Mutating a nanobody against a Streptomyces Crp/Fnr family transcriptional regulator

The starting design is a nanobody (VHH) that sets its CDR loops against helices and neighbouring strands of a Streptomyces Crp/Fnr family transcriptional regulator. Every structure and binding change here is computed by a model, not measured.

Target sequence: MAPADRDALLRVATRLSLPAGEQFLAQGDDSDHLVVLLRGWVKVVAQSHAGYRALLALRGPGELLGEQAGLERRRRSASLLTATTVDLLQLPAARFRTLARADGGVASALEQTLSGRLREADVQRTGITEPVPVRLAALLLDLAERCGHPDPDGTGVRIALPLSQDDLAGLVLSSRRTVSRVLEQWRGRGWIVTGRQSLLIRSVDQLKGQAFGG

Starting design: QVQLQESGGGLVQAGGSLTLSCAVSGLTFELYNMGWFRQAPGKEREFVAAILAGGDNTYYTDSVKGRFTISRDNAKNTVFLQMNSLKPEDTAVYYCAAVPPFATYRGIKRGEFDYWGQGTQVTVSS

Backbone model:
Amino acid sequence: MAPADRDALLRVATRLSLPAGEQFLAQGDDSDHLVVLLRGWVKVVAQSHAGYRALLALRGPGELLGEQAGLERRRRSASLLTATTVDLLQLPAARFRTLARADGGVASALEQTLSGRLREADVQRTGITEPVPVRLAALLLDLAERCGHPDPDGTGVRIALPLSQDDLAGLVLSSRRTVSRVLEQWRGRGWIVTGRQSLLIRSVDQLKGQAFGG
Amino acid sequence: QVQLQESGGGLVQAGGSLTLSCAVSGLTFELYNMGWFRQAPGKEREFVAAILAGGDNTYYTDSVKGRFTISRDNAKNTVFLQMNSLKPEDTAVYYCAAVPPFATYRGIKRGEFDYWGQGTQVTVSS
């Protein structure tokens, strides 16, 4: 595939900026465009027929969204809500398929996205067999790697995302009450500091012991 | 035709500083994620730093955090690596790389990039 053809396909994408807290794709929609995040974070939320909402995943910069509807030609499986201000590219599914067929780098990025989502699904399927502290520690360590920043006043790692205890509970397939108790224990031990807009991991090694320890 | 051209390498004493530059042509540069990788003799190429197309997200391997800074100038189609407090173990050939914005964080760290420069030698003497 010639680079000019790939660049031309990317130039037909629509750039958008959205404020935090905005739903911009709805579960059940019949639209098929794909979205690539350039900046910011997005919550993936699904609602059951009974009306319960659960946070399924967080998506960040460089990630592809809406791939199931666009690539499998099915209705949207989830709603997308901005967690922060986001910049994104919207690309019609047919043009994305053309780009992926023509560009090995685009195809590789898609493979990485699918592999990562298989891993998330595996974590969710096996999460019932592990205690909540194990699952929550693994989640926080994953977020620290993907979006963590060194704390300027210390040696910790800060996750600067507005994640509620309900959000964390959804991601680890647990209740808010159970997650709250685990977080309180870790705060008491000095392993973390929690806030409205961020979570500071003060002891990465202690969380690693929880997630992977023997 | 896509070109990535590194410059700024050389010989420096431990504790010194260098700035690497990578001039990019033939791409819509502002839409590409950019990275720096390095390869020491007899070792595999390893991730050093990346800056995403949005410009606000940077990633570093643990051994360079606090010492190296990646930045980009979209007006000049150039990505930079500022290397401070250099150590002999930083000695390597440094490569610039580019990938479309569809790359994941983990794919970026694994070196899943479309375009690569020819490399520039950095040698840090003790």

Numbering runs sequentially along each chain, without an antibody scheme, and residues belong to the nanobody unless marked as the target's. In CDR1, Thr28 and Tyr32 hydrogen-bond to target Asp7 and Arg6 respectively, and Glu30 pairs with target Arg15. In CDR2, Leu52 and Asn57 rest against target Pro61, while Asp56 pairs with target Arg39. CDR3 lays Pro100, Pro101 and Phe102 across target Val36, Leu38, Phe96 and Val106, and its Arg106 and Lys109 reach target Asp142 and Glu145. Each variant is compared with the parent sequence, meaning the best design so far.

1. Tyr32Val + Phe102Ser is predicted to be deleterious. In the parent, Tyr32 hydrogen-bonds to target Arg6 and Phe102 lies among target Val36, Phe96 and Val106. Valine's side chain cannot form that bond, and serine offers little nonpolar surface. Either loss could matter, but the variant has no reliable pose to inspect.

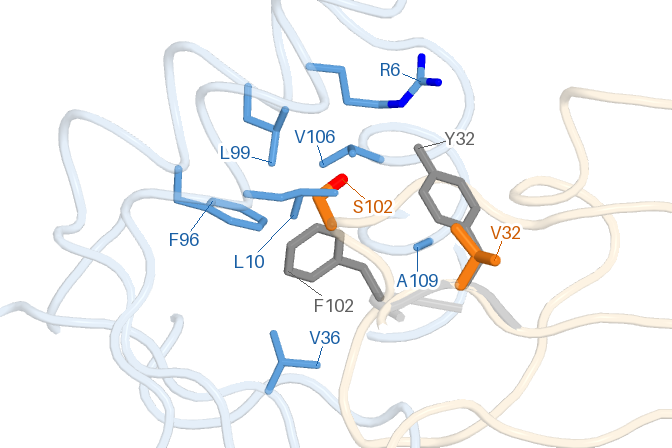
Tyr32Val + Phe102Ser laid onto the parent's pose near target Arg6, Val36, Phe96 and Val106, with old side chains gray, new ones orange and target residues blue. The close-ups each come from a single predicted structure, whose polar contacts are dashed; a bond that most other predictions lack is treated as absent in the text.

2. With Glu30Asp + Glu112Tyr, the modelled interface improves, and this becomes the parent sequence. The shorter Asp30 keeps the salt bridge to target Arg15. In CDR3, Tyr112 lies against target Gln112, which the glutamate only grazed. Leu31 also gains contact with target Arg15, and Asp114 pairs with target Arg6. A closer fit is a plausible explanation, though neither mutation is tested alone.

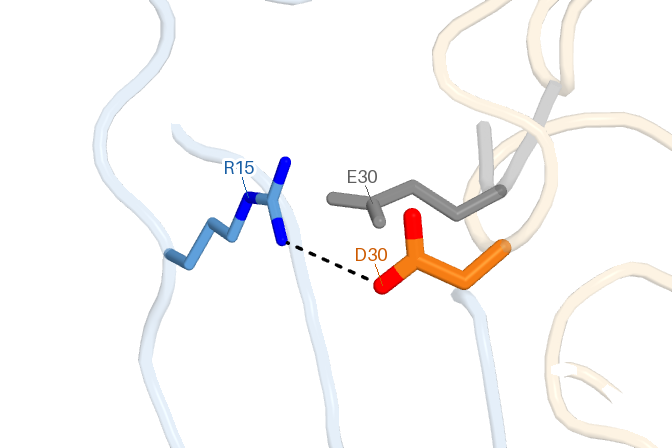
Glu30Asp beside target Arg15.

3. Asn57Ile is predicted to be neutral, so the parent stays. Isoleucine keeps this CDR2 position against target Pro61 and adds target Cys147. Meanwhile, Tyr59 loses its hydrogen bond to the backbone of target Arg146, and Lys109 its salt bridge to target Glu145. The extra packing may roughly offset those polar losses.

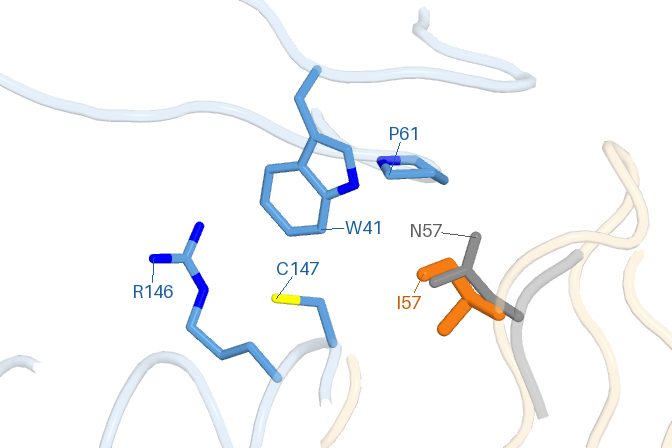
Asn57Ile with target Trp41, Pro61, Arg146 and Cys147.

4. Gly54Glu + Thr104Trp is less likely to bind, by the model. In the parent, the backbone of CDR2's Gly54 hydrogen-bonds to target Arg39, and CDR3's Thr104 touches target Thr113. Both replacements are much larger, so crowding is possible, but the model cannot place this variant with confidence and the cause remains open.

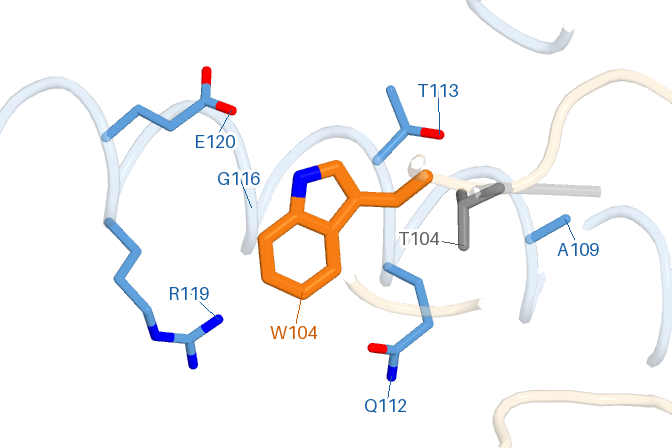
Thr104Trp near target Ala109, Gln112, Thr113 and Arg119.

5. Thr104Leu + Tyr112His leaves the modelled interface about as good as before and is not kept. Leu104 gives up target Thr113 and only brushes target Glu63 and Gln112. His112 replaces the tyrosine's packing against target Gln112 with a hydrogen bond. The Tyr59 and Lys109 interactions disappear as in variant 3, again without a net penalty, which suggests that they are dispensable.

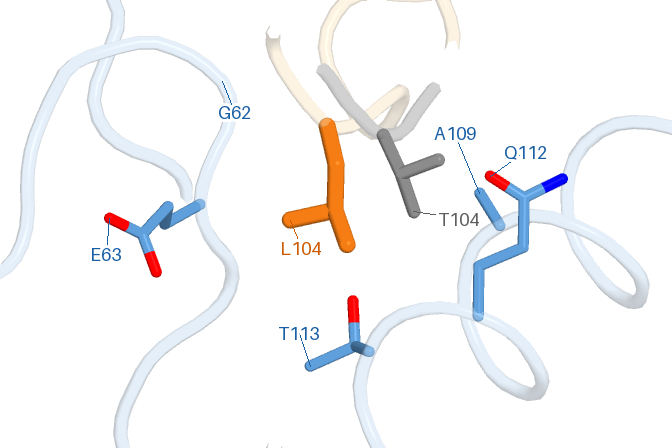
Thr104Leu with target Glu63, Gln112 and Thr113.

6. Phe102Gln + Tyr115Phe is predicted to be strongly deleterious. The parent's Phe102 contacts target Arg6, Leu10, Val36 and Val106, a largely nonpolar setting that probably suits an amide poorly. Tyr115, at the end of CDR3, rests on target Pro3 and hydrogen-bonds to its backbone, using a hydroxyl that phenylalanine lacks. No dependable pose emerges, and the effects cannot be separated.

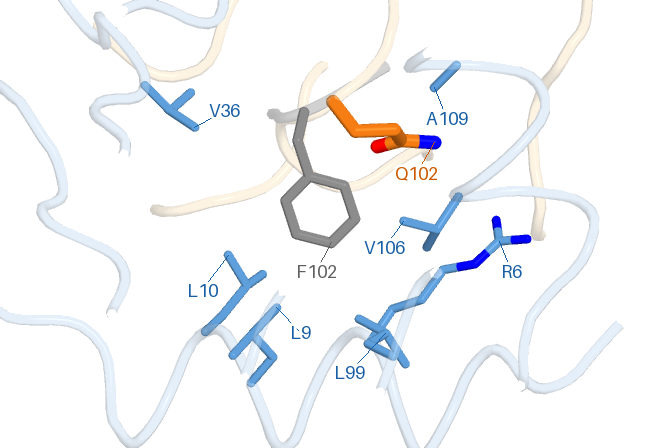
Phe102Gln laid onto the parent's pose among target Arg6, Leu10, Val36 and Val106.

7. The modelled interface deteriorates with Asp30Glu + Lys109Arg. The restored Glu30 still pairs with target Arg15, while Arg109 loses the lysine's salt bridge to target Glu145 and finds no stable partner. That bridge also vanishes in neutral variants, so the longer acid at position 30 may contribute. Conserving charge does not guarantee the same fit.

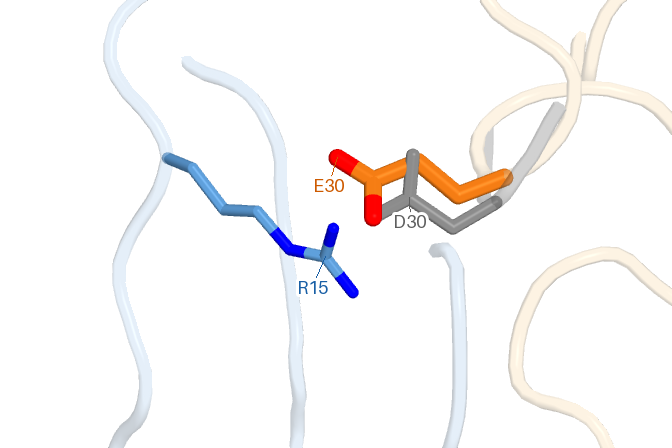
Asp30Glu beside target Arg15.

8. Gly54Trp + Asn57Trp is about as likely to bind as the parent, by the model, and is not carried forward. Trp54 trades the backbone hydrogen bond to target Arg39 for packing against target Val36 and Leu89. Trp57 touches target Arg39 as well as Pro61. The nanobody adopts a different pose, so these large rings may be accommodated by repositioning.

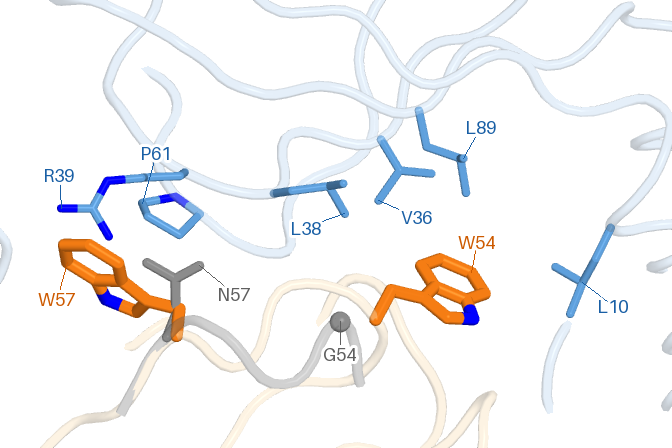
Gly54Trp + Asn57Trp near target Val36, Arg39, Pro61 and Leu89, with the parent laid onto the new pose.

9. For Phe102Asp + Thr104Asp, the prediction is strongly deleterious. Carboxylates replace both the ring against target Arg6, Leu10, Val36 and Val106 and the threonine against target Thr113. Stripping water from a charge to bury it on nonpolar surface is costly. That is a likely explanation, though the variant's placement is too uncertain to confirm it.

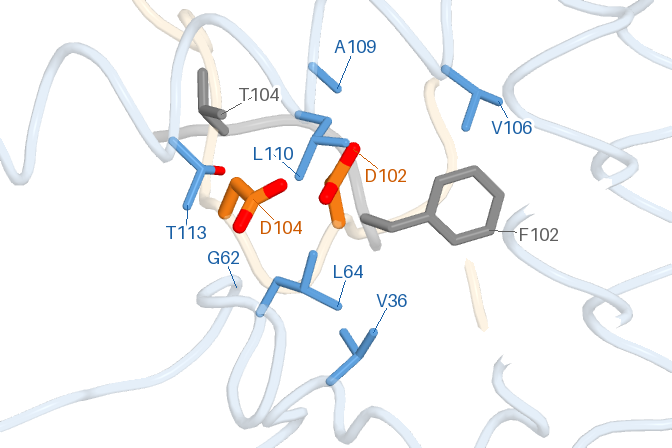
Phe102Asp + Thr104Asp laid onto the parent's pose near target Val36, Leu64, Val106 and Thr113.

10. Ala103Val improves the modelled interface greatly and joins the parent sequence. This CDR3 alanine only grazes target Gly62, and valine lightly touches target Gly62 and Gln112. Next door, Thr104 gains a backbone hydrogen bond to target Gln112. Valine's own contacts hardly explain so large a gain; its branched side chain may favor a useful loop conformation.

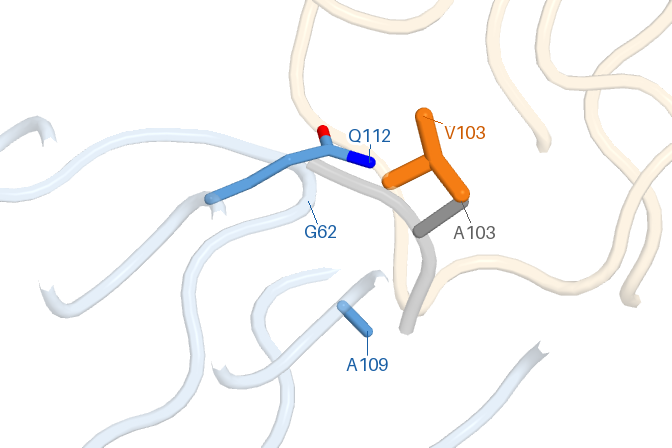
Ala103Val with target Gly62, Ala109 and Gln112.

11. By the model, Tyr32Gln + Phe102Ile is far less likely to bind. In the current parent, Tyr32 hydrogen-bonds to target Asp7 and leans on target Leu10, while Phe102 sits among target Leu9, Leu10, Val36 and Leu91. The variant has no trustworthy pose. Isoleucine is still hydrophobic, so ring size or shape may matter, but losing Tyr32 could also account for the result.

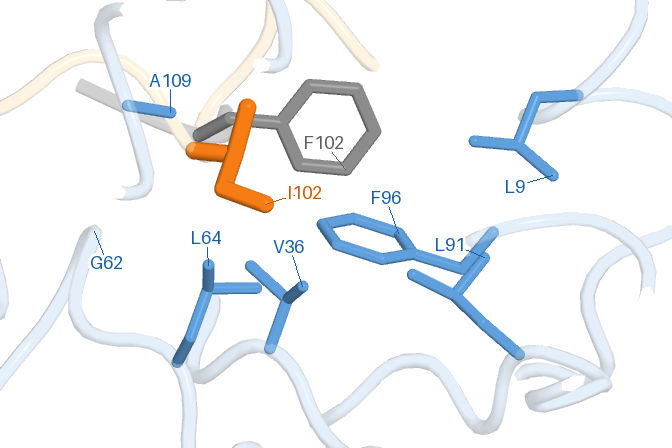
Phe102Ile laid onto the parent's pose among target Leu9, Val36, Leu91 and Phe96.

12. Asp114Tyr + Tyr115Phe makes the modelled interface deteriorate sharply. Both original residues rest against target Pro3, and Asp114 forms a salt bridge with target Arg6. Losing that charge is a reasonable suspect, although the model settles on no clear pose. Tyr115Phe also appears in variant 6 and is never tested alone, so it cannot be assumed harmless.

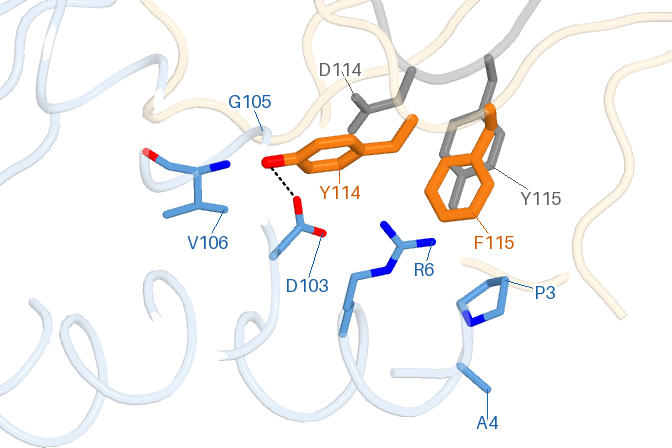
Asp114Tyr + Tyr115Phe near target Pro3, Arg6 and Asp103.

13. Asn57Ile + Pro101Val is predicted to be beneficial and becomes the parent sequence. Ile57 firms up a glancing contact with target Pro61, and Val101 touches target Val36 and Leu38 where proline touched target Leu10 and Leu38. The pose shifts: Phe102 gains target Val106, Val103 meets target Arg6, and Tyr112 makes a backbone hydrogen bond to that arginine. Leu52 and Asp56 lose their packing against target Pro61 and Arg39, and Tyr59 its bond to target Arg146. Asn57Ile alone is neutral in an earlier parent, which hints at a role for Val101 without isolating it.

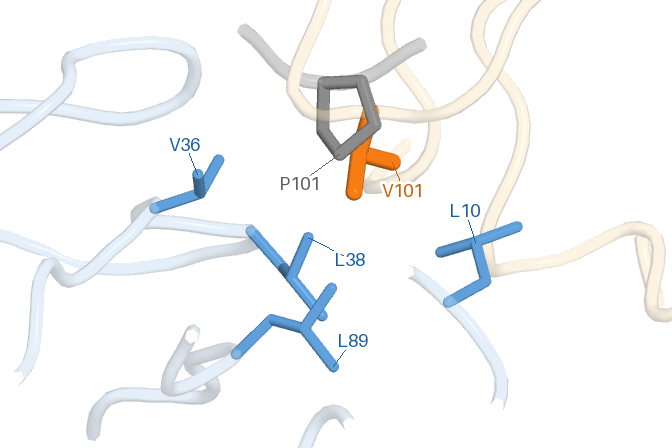
Pro101Val with target Leu10, Val36, Leu38 and Leu89.

14. Gly54Asn is less likely to bind, according to the model. Glycine skims target Leu38 and Arg39, and asparagine adds only a faint touch on target Pro61. These contacts do not explain the decline. The loop may prefer glycine's backbone freedom in this pose, although variant 8 accommodates tryptophan in another.

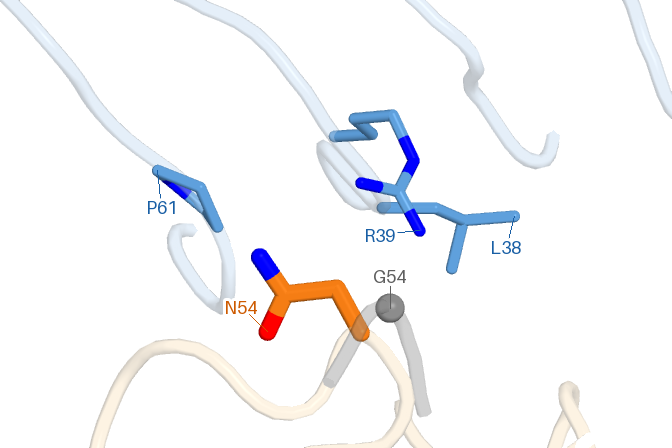
Gly54Asn near target Leu38, Arg39 and Pro61.

15. Val103Ser + Tyr105Ile is predicted to be deleterious. Val103 lies against target Arg6 and Gly105, and Tyr105 makes a backbone hydrogen bond to target Gln112, but neither replacement holds a lasting contact. Tyr112 also loses its hold on target Arg6 and Gly105. Although Leu31 gains target Leu38, the pattern suggests that CDR3 sits less snugly.

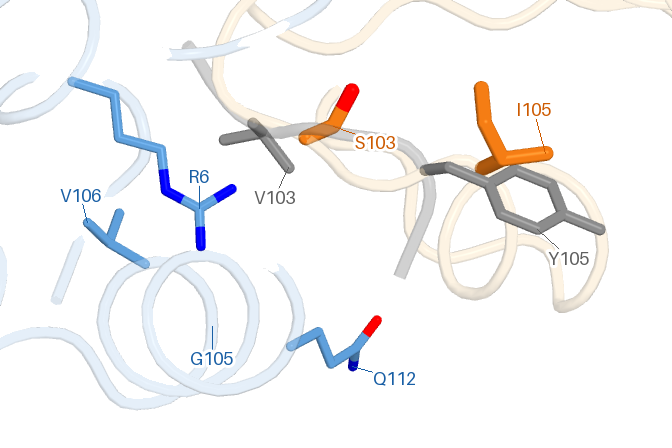
Val103Ser + Tyr105Ile with target Arg6, Gly105, Val106 and Gln112.

The best design overall is variant 13, carrying Glu30Asp + Asn57Ile + Pro101Val + Ala103Val + Glu112Tyr. By the model, it is far more likely to bind than the start, and its interface is confidently predicted.

Final design: QVQLQESGGGLVQAGGSLTLSCAVSGLTFDLYNMGWFRQAPGKEREFVAAILAGGDITYYTDSVKGRFTISRDNAKNTVFLQMNSLKPEDTAVYYCAAVPVFVTYRGIKRGYFDYWGQGTQVTVSS

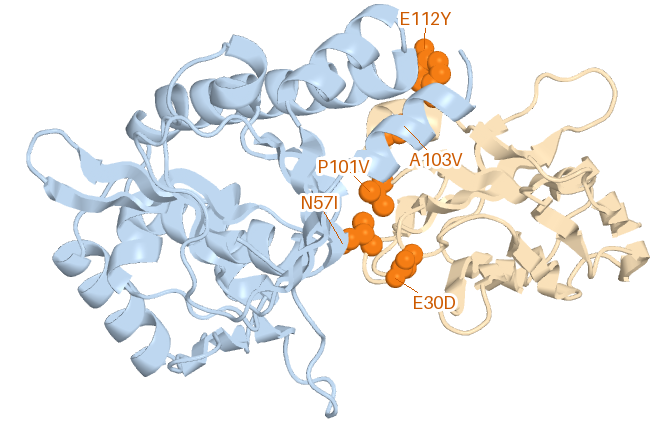
The whole final complex, with the target pale blue, the nanobody pale orange and side chains that differ from the start as orange spheres.

Against this target, the predictions favor a hydrophobic CDR3 centre. Phe102 sits among target Leu9, Leu10, Leu91, Phe96 and Val106, flanked by Val101 on target Val36 and Leu38 and by Val103 on target Arg6 and Gly105. Valine at 103 is the only improvement isolated by a single mutation. Leu31, Tyr32, Ile57 and Tyr112 extend the packing with aliphatic or aromatic surface.

Around that centre, the favored design places acids opposite arginines: Asp30, Asp56 and Asp114 meet target Arg15, Arg39 and Arg6 respectively. Arg106 and Arg110 pair with target Glu111, Tyr32 and Tyr115 hydrogen-bond to target Asp7, and residues 104 to 106 hydrogen-bond to target Gln112.

The predictions argue against replacing Phe102, since every variant that does so fares worse, though always alongside another mutation. They also disfavor asparagine at 54, and replacing Asp114 and Tyr115 or Val103 and Tyr105 as pairs. Extra bulk in CDR2 brings no predicted gain by itself.